# Designing a minibinder for a Deinococcus DUF179 protein

The target is a DUF179 domain-containing protein from Deinococcus.

Target sequence: MTLSMLVATPQLAGSVFERGVLLLLEEQGGALGLLLNRPAGVSIGDLLPDAGQAARSLPAYQGGPVERSAGWCLYASPTGEAAETELAPQLWLSRDREVLGRLLAGEQPFYLLLGYAGWAPGQLEREEREGSWLWGEVSSEDLGALLWGTPDERKWLAASELLGTLPGNVVGGAQA

Starting minibinder: SPIIFLGKVSKEKIEELLKQGISVIVLDYDKNKIYLYNAKTGEKKEFEVNEKEARKKRKELIKLL

This is the structural model for those sequences.
């Protein structure tokens, strides 16, 4: 089973996506992405004072520039609530408040991602052709190692290696 | 590591990189083709793939270099 990832090339230096690594989700009419390596600068405990002991020490993340008040949870084991999606073995996604409550009270690590990135139909393909993104698929095992075993500052190069080349080795083409 | 061009690139640029020992991959999405230029062997390979298949096969194609 494979999942789609985006790695920002150096062309995106100075943007909100500089050196970014995103999990890409298919959407009807476009694409949605969640940044995986952009800590928000606060812990979950700072943001949500009622968080349990395990959760409160976790960093919160910036998932992208759109709807930054909306939280996305990414985690390995299902909580049992109805409103959670299995993206792959040992990889679950939810925006549900009851799921968040279970994660805050529980012991498993998770990502709380604030906001997302969005692309209209055809937009991401054009950005790739222009050389902005290294776009490819990774196994659920490799993504898991990235999420749970790779420090944020190492994710950019680690994700690029999973996709087969360095981010600076991707060159956009001229329009025909 | 190879350099990946996402579109058209001149023959002269490809030859320049090959002389430097740098293998080249060209993704011509308009024609649904991938070209592999191996700097060590001088070999050129061509595959018919669409954009989605190219993203899935990239790692495998790089192993051919």
């Amino acid at each position: 089973m494979t999942l789609s990832m985006l790695v920002a090339t150096p062309q995106l230096a100075g943007s909100v996506f500089e050196r970014g690594v995103l999990l890409l989700l298919e959407e009807q009419g476009g694409a949605l992405g969640l940044l995986l390596n952009r800590p928000a600068g606060v812990s979950i405990g700072d943001l949500l004072p009622d968080a349990g002991q395990a959760a409160r020490s976790l960093p919160a993340y910036q998932g992208g520039p759109v709807e930054r008040s909306a939280g996305w949870c990414l985690y390995a084991s299902p909580t049992g609530e109805a409103a959670e999606t299995e993206l792959a073995p040992q990889l679950w996604l939810s925006r549900d408040r009851e799921v968040l409550g279970r994660l805050l009270a529980g012991e498993q690590p998770f990502y709380l991602l604030l906001g997302y990135a969005g692309w209209a139909p055809g937009q991401l393909e054009r950005e790739e052709r222009e050389g902005s993104w290294l776009w490819g698929e990774v196994s659920s095992e490799d993504l898991g190692a990235l999420l749970w075993g790779t420090p944020d500052e190492r994710k950019w190069l680690a994700a690029s290696e999973l996709l087969g080349t360095l981010p600076g080795n991707v060159v956009g083409g001229a329009q025909a | 590591s190879p350099i990946i061009f996402l579109g058209k690139v001149s023959k002269e640029k490809i030859e320049e990189l090959l002389k430097q020992g740098i293998s080249v991959i060209v993704l011509d999405y308009d024609k649904n083709k991938i070209y592999l230029y191996n700097a060590k062997t001088g070999e050129k390979k061509e595959f018919e793939v669409n954009e989605k298949e190219a993203r899935k096969k990239r790692k495998e194609l790089i192993k051919l270099l």

The structures and binding effects described here may be plausible, but all are computed, not measured.

## The second helix and a nearby loop

The first variant, R55K in the binder's second helix, is a poorer predicted binder than the starting design. Arg55 forms a salt bridge with the target's Glu128 and rests against its Trp135. With lysine there, the model finds no reliable binding arrangement. Lysine keeps the positive charge, so arginine's longer reach or flat guanidinium group probably matters too.

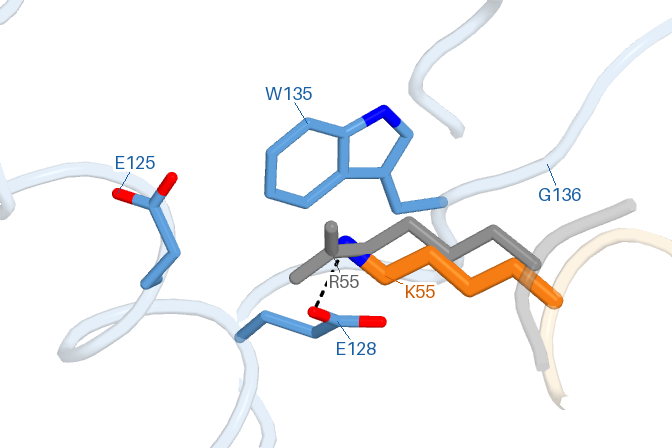
R55K, with the old side chain in gray, the new one in orange, and target residues including Glu128 and Trp135 in blue. The close-ups each come from a single predicted structure, whose polar contacts are dashed; only those that persist from model to model count as bonds in the text.

With R55L, the design is far less likely to bind, by the model. Leucine could in principle lie against a tryptophan, but it cannot pair with the target's Glu128, and no convincing complex emerges.

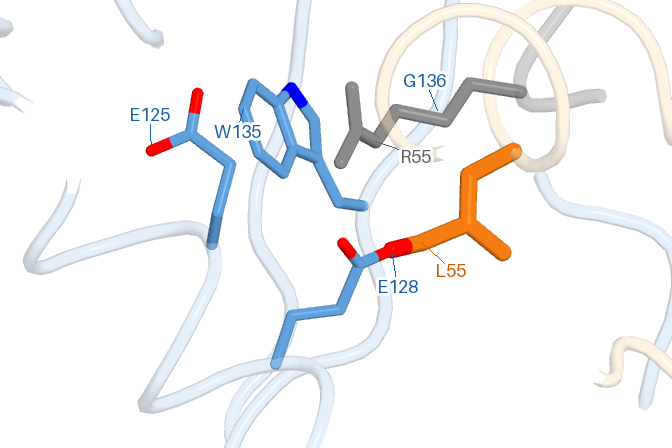
R55L beside the target's Glu125, Glu128 and Trp135.

Swapping K31E and E51V together gives a poorer predicted binder. The binder's Lys31, in a loop, has no lasting contact with the target, while Glu51 in the second helix forms a salt bridge with the target's Arg129. The variant's placement is uncertain. Losing that bridge could contribute, but the effects of the two swaps cannot be separated.

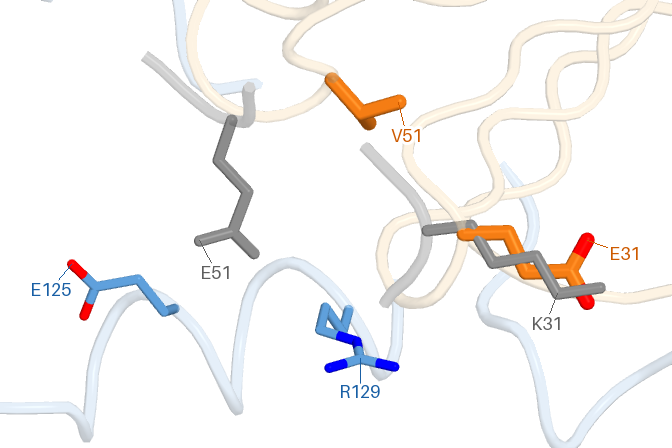
E51V and K31E, shown with the target's Glu125 and Arg129.

## The paired strand

I4M, in the binder's first strand, makes a much poorer predicted binder. Ile4 touches the target's Thr165, and its backbone hydrogen-bonds to those of the target's Asn169 and Val171. The methionine version does not dock reliably. Isoleucine branches close to the backbone and favors a strand shape, which may help hold this pairing in place.

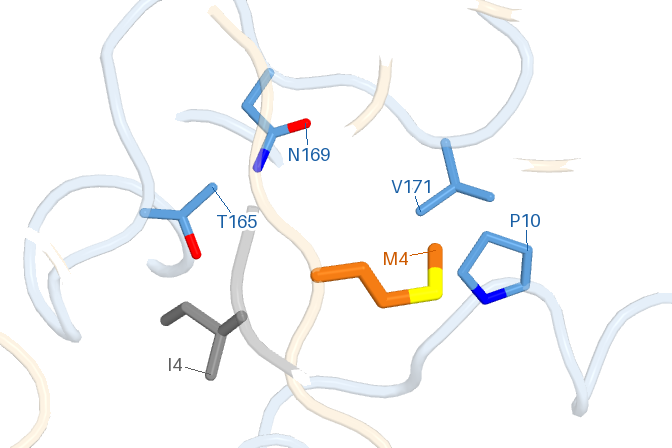
I4M among the target's Thr165, Asn169 and Val171.

Two residues along, L6M is more likely to bind, by the model, and becomes the working design. Leu6 lies against the target's Glu128 and Val170 and makes backbone hydrogen bonds with Val171 and Gly173. Met6 gives up the Gly173 bond, keeps the rest, and adds packing against the target's Arg129 and Val171. Its longer, flexible side chain seems to follow this surface more closely.

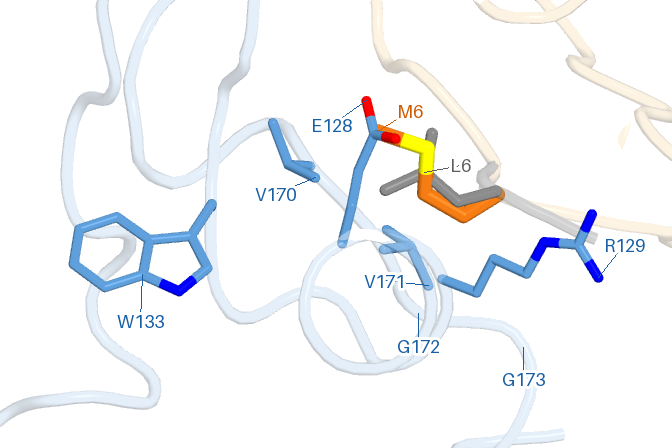
L6M with the target's Glu128, Arg129, Val170, Val171 and Gly173.

## Along the helix face and its border with the strand

Added to the Met6 design, E51T yields a poorer predicted binder. Threonine loses the salt bridge to the target's Arg129 and finds no steady partner. The binder's Ser1 and Pro2 also lose their hydrogen bonds to the target, and a new one from its Lys59 to the backbone of the target's Leu162 apparently does not compensate.

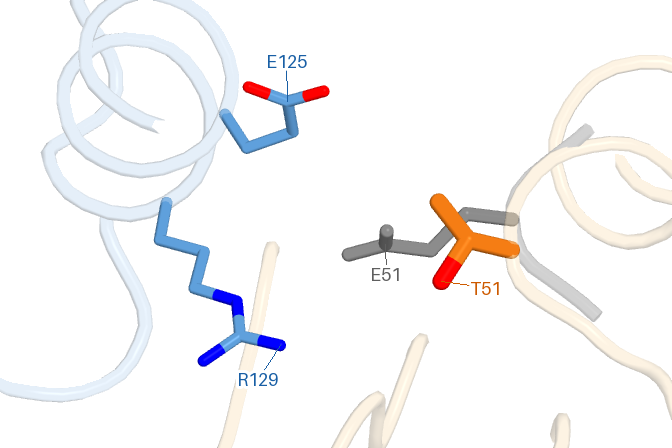
E51T near the target's Glu125 and Arg129.

R55A leaves the design far less likely to bind, by the model. Alanine has neither the charge for the target's Glu128 nor the length to cover its Trp135, and the binder has no dependable position on the target.

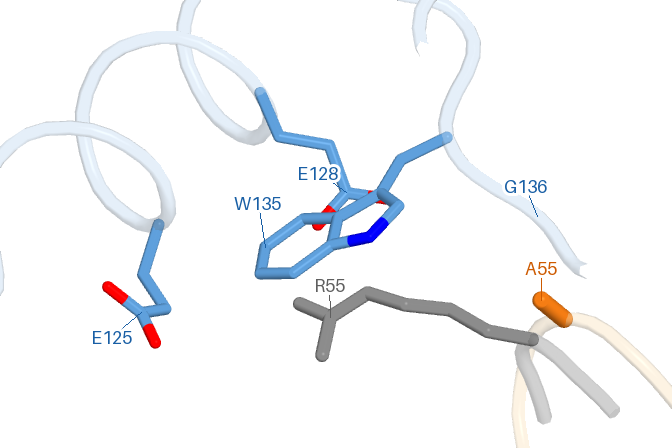
R55A with the target's Glu128, Trp135 and Gly136.

One helical turn away, R58I is also a much poorer predicted binder. Arg58 pairs with the target's Glu128, leans on Leu134 and donates a hydrogen bond to the backbone of Trp135. Isoleucine could supply only packing, which may be why the model cannot settle on a complex.

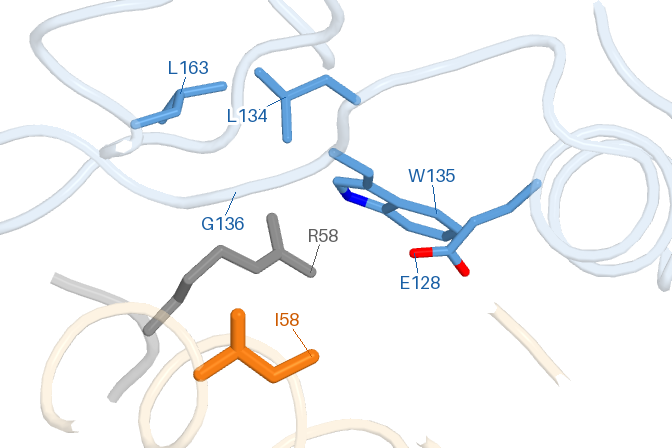
R58I beside the target's Glu128, Leu134 and Trp135.

The model rates the combination of I4F and I62K far less likely to bind. The binder's Ile4 belongs to the paired strand, and its Ile62, in the second helix, sits against the target's Gly164. A bulky ring could disturb the first site and a charge the second, but with no trustworthy structure and both swaps made at once, neither can be singled out.

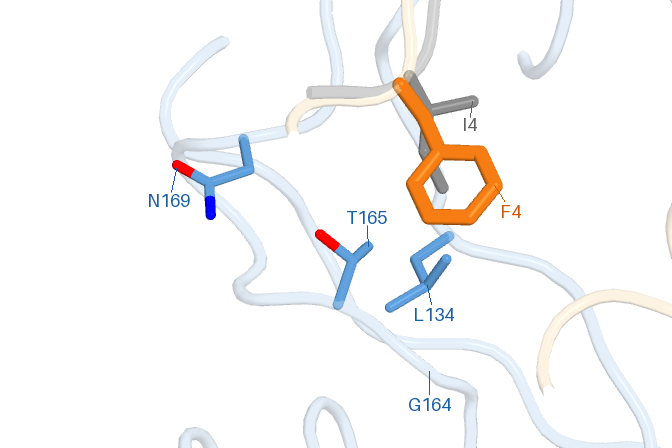
I4F with the target's Leu134, Gly164, Thr165 and Asn169.

E51D produces a much poorer predicted binder. The shorter aspartate retains the salt bridge with the target's Arg129, and the only contact lost is the packing of the binder's Met6 against the target's Val171. These contacts do not explain so large a drop.

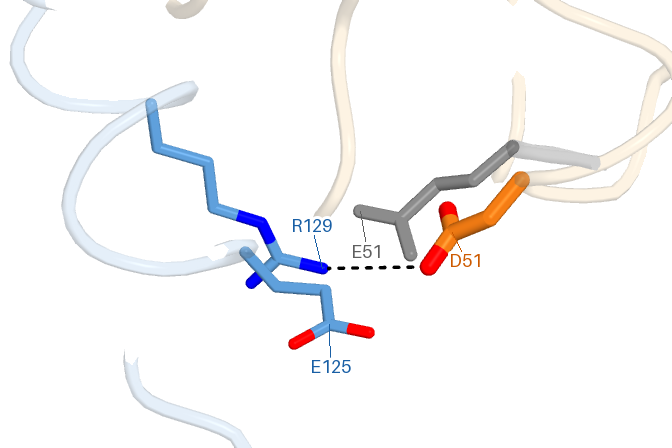
E51D alongside the target's Glu125 and Arg129.

K56Q, in the same helix, is less likely to bind, by the model. Lys56 lies against the target's Glu137, where a positive charge is plausibly welcome, while neutral glutamine makes no steady contact. The binder's Lys59 gains a hydrogen bond to the backbone of that glutamate. However, its Arg58 loses the salt bridge to the target's Glu128, Ser1 its bond to Asn169, and Met6 its packing against Val171, suggesting a wider loosening.

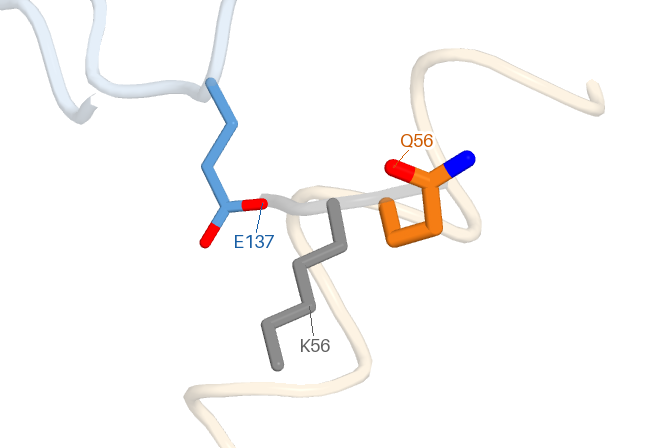
K56Q next to the target's Glu137.

## Behind the interface and at its rim

L27A, in the binder's second strand, gives a better predicted binder and joins L6M in the working design. Neither leucine nor alanine here keeps contact with the target. Elsewhere, the binder's Met6 and Tyr29 stop packing against the target's Val171 and Arg129, respectively. The contacts do not account for the gain, though a smaller side chain might change how the binder's own fold settles.

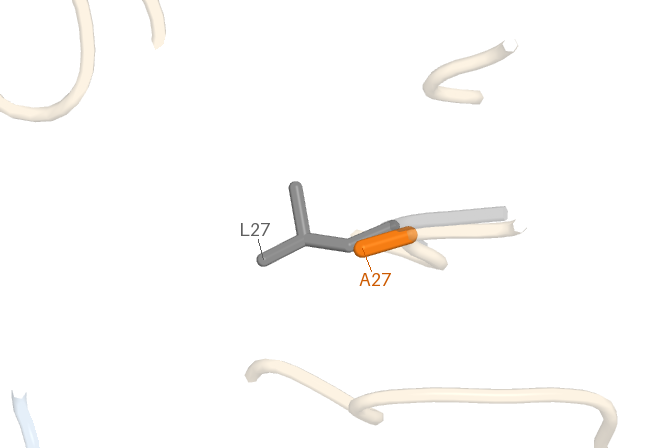
L27A, with no target residue close enough to be drawn.

With N50T and E51P together, the design is more likely to bind, by the model, and both swaps carry forward. The binder's loop position 50 has no steady target contact before or after. Its Glu51 bridges to the target's Arg129 but also sits near the like-charged Glu128, and Pro51 does neither. Proline may relieve that repulsion or steady the start of the helix. Removing the charge is evidently not enough, given E51T, and Thr50 may contribute as well.

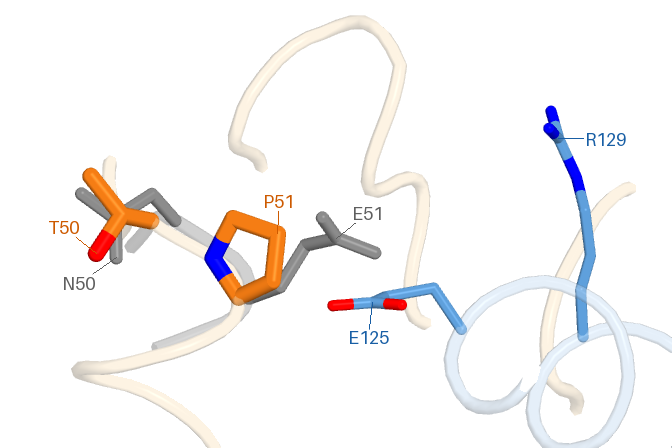
E51P and N50T, shown with the target's Glu125 and Arg129.

## Packing against the target's Gly164 and Val171

I62R is a far poorer predicted binder than this working design. Arginine still touches the target's Gly164 and adds a hydrogen bond to its backbone, while the binder's Tyr29 picks up contacts with the target's Glu128 and Arg129. Meanwhile, the target's Glu137 loses its backbone hydrogen bond with the binder's Arg55 and its packing with Lys56. The helix may shift to accommodate arginine, at a cost greater than the gains.

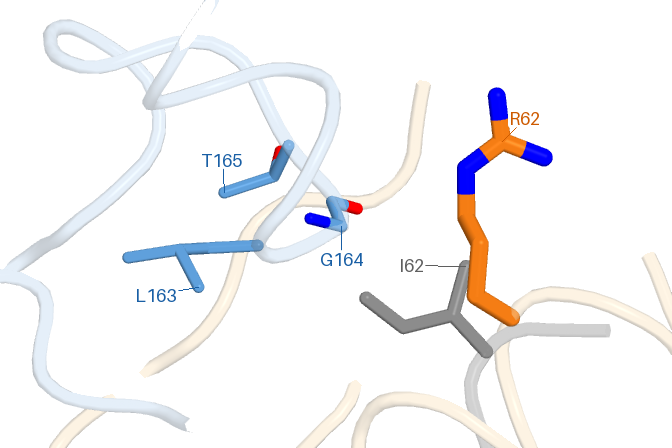
I62R beside the target's Leu163, Gly164 and Thr165.

In the first strand, F5I makes binding much less likely, by the model. Both side chains rest on the target's Val171. The binder gains packing from Ile4 to the target's Val170 and from Tyr29 to Glu128, plus a backbone bond from Met6 to Gly173. But its Pro2 loses hydrogen bonds to the target's Thr165 and Asn169, and its Arg55 loses the backbone bond to Glu137. The broad aromatic ring may help seat the binder as a whole.

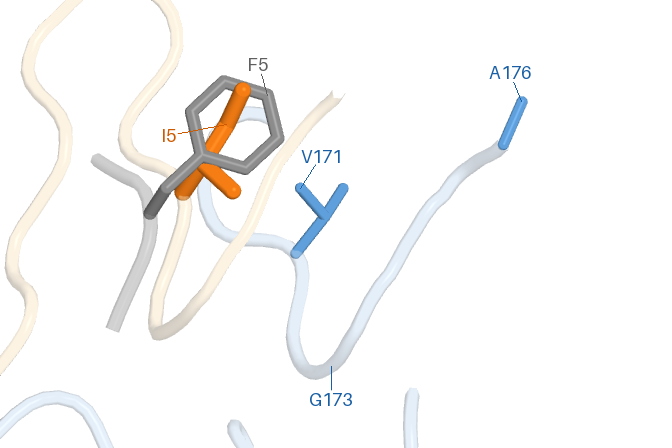
F5I with the target's Val171, Gly173 and Ala176.

## The whole interface

The best design overall carries L6M, L27A, N50T and E51P. It is a far better predicted binder than the start, and its interface is modelled with confidence.

Final sequence: SPIIFMGKVSKEKIEELLKQGISVIVADYDKNKIYLYNAKTGEKKEFEVTPKEARKKRKELIKLL

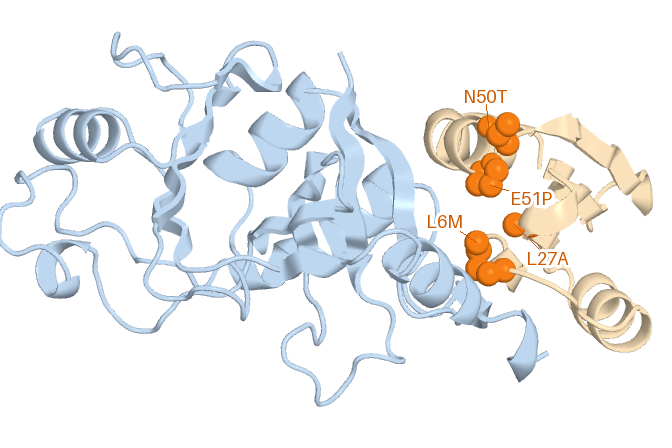
The final complex, with the target in pale blue, the binder in pale orange, and side chains that differ from the start as orange spheres.

The predictions favor a binder whose first strand pairs with the target's backbone at Asn169 and Val171. That strand does best with branched isoleucine at position 4, aromatic phenylalanine at 5, and flexible methionine at 6, reaching the target's Glu128, Arg129 and Val170.

On the binder's second helix, they favor arginines at 55 and 58, which share the target's Glu128 and lie against its Trp135 and Leu134. Lysine at 56 suits the target's Glu137, and nonpolar isoleucine at 62 suits its Gly164. Outside the direct contacts, the model prefers a small alanine at binder position 27 and the pair of Thr50 and Pro51.

The predictions argue against replacing either arginine, putting a long, positively charged side chain at 62, or using aspartate or threonine at 51. They also caution against trusting a swap simply because it keeps a charge or adds a hydrogen bond.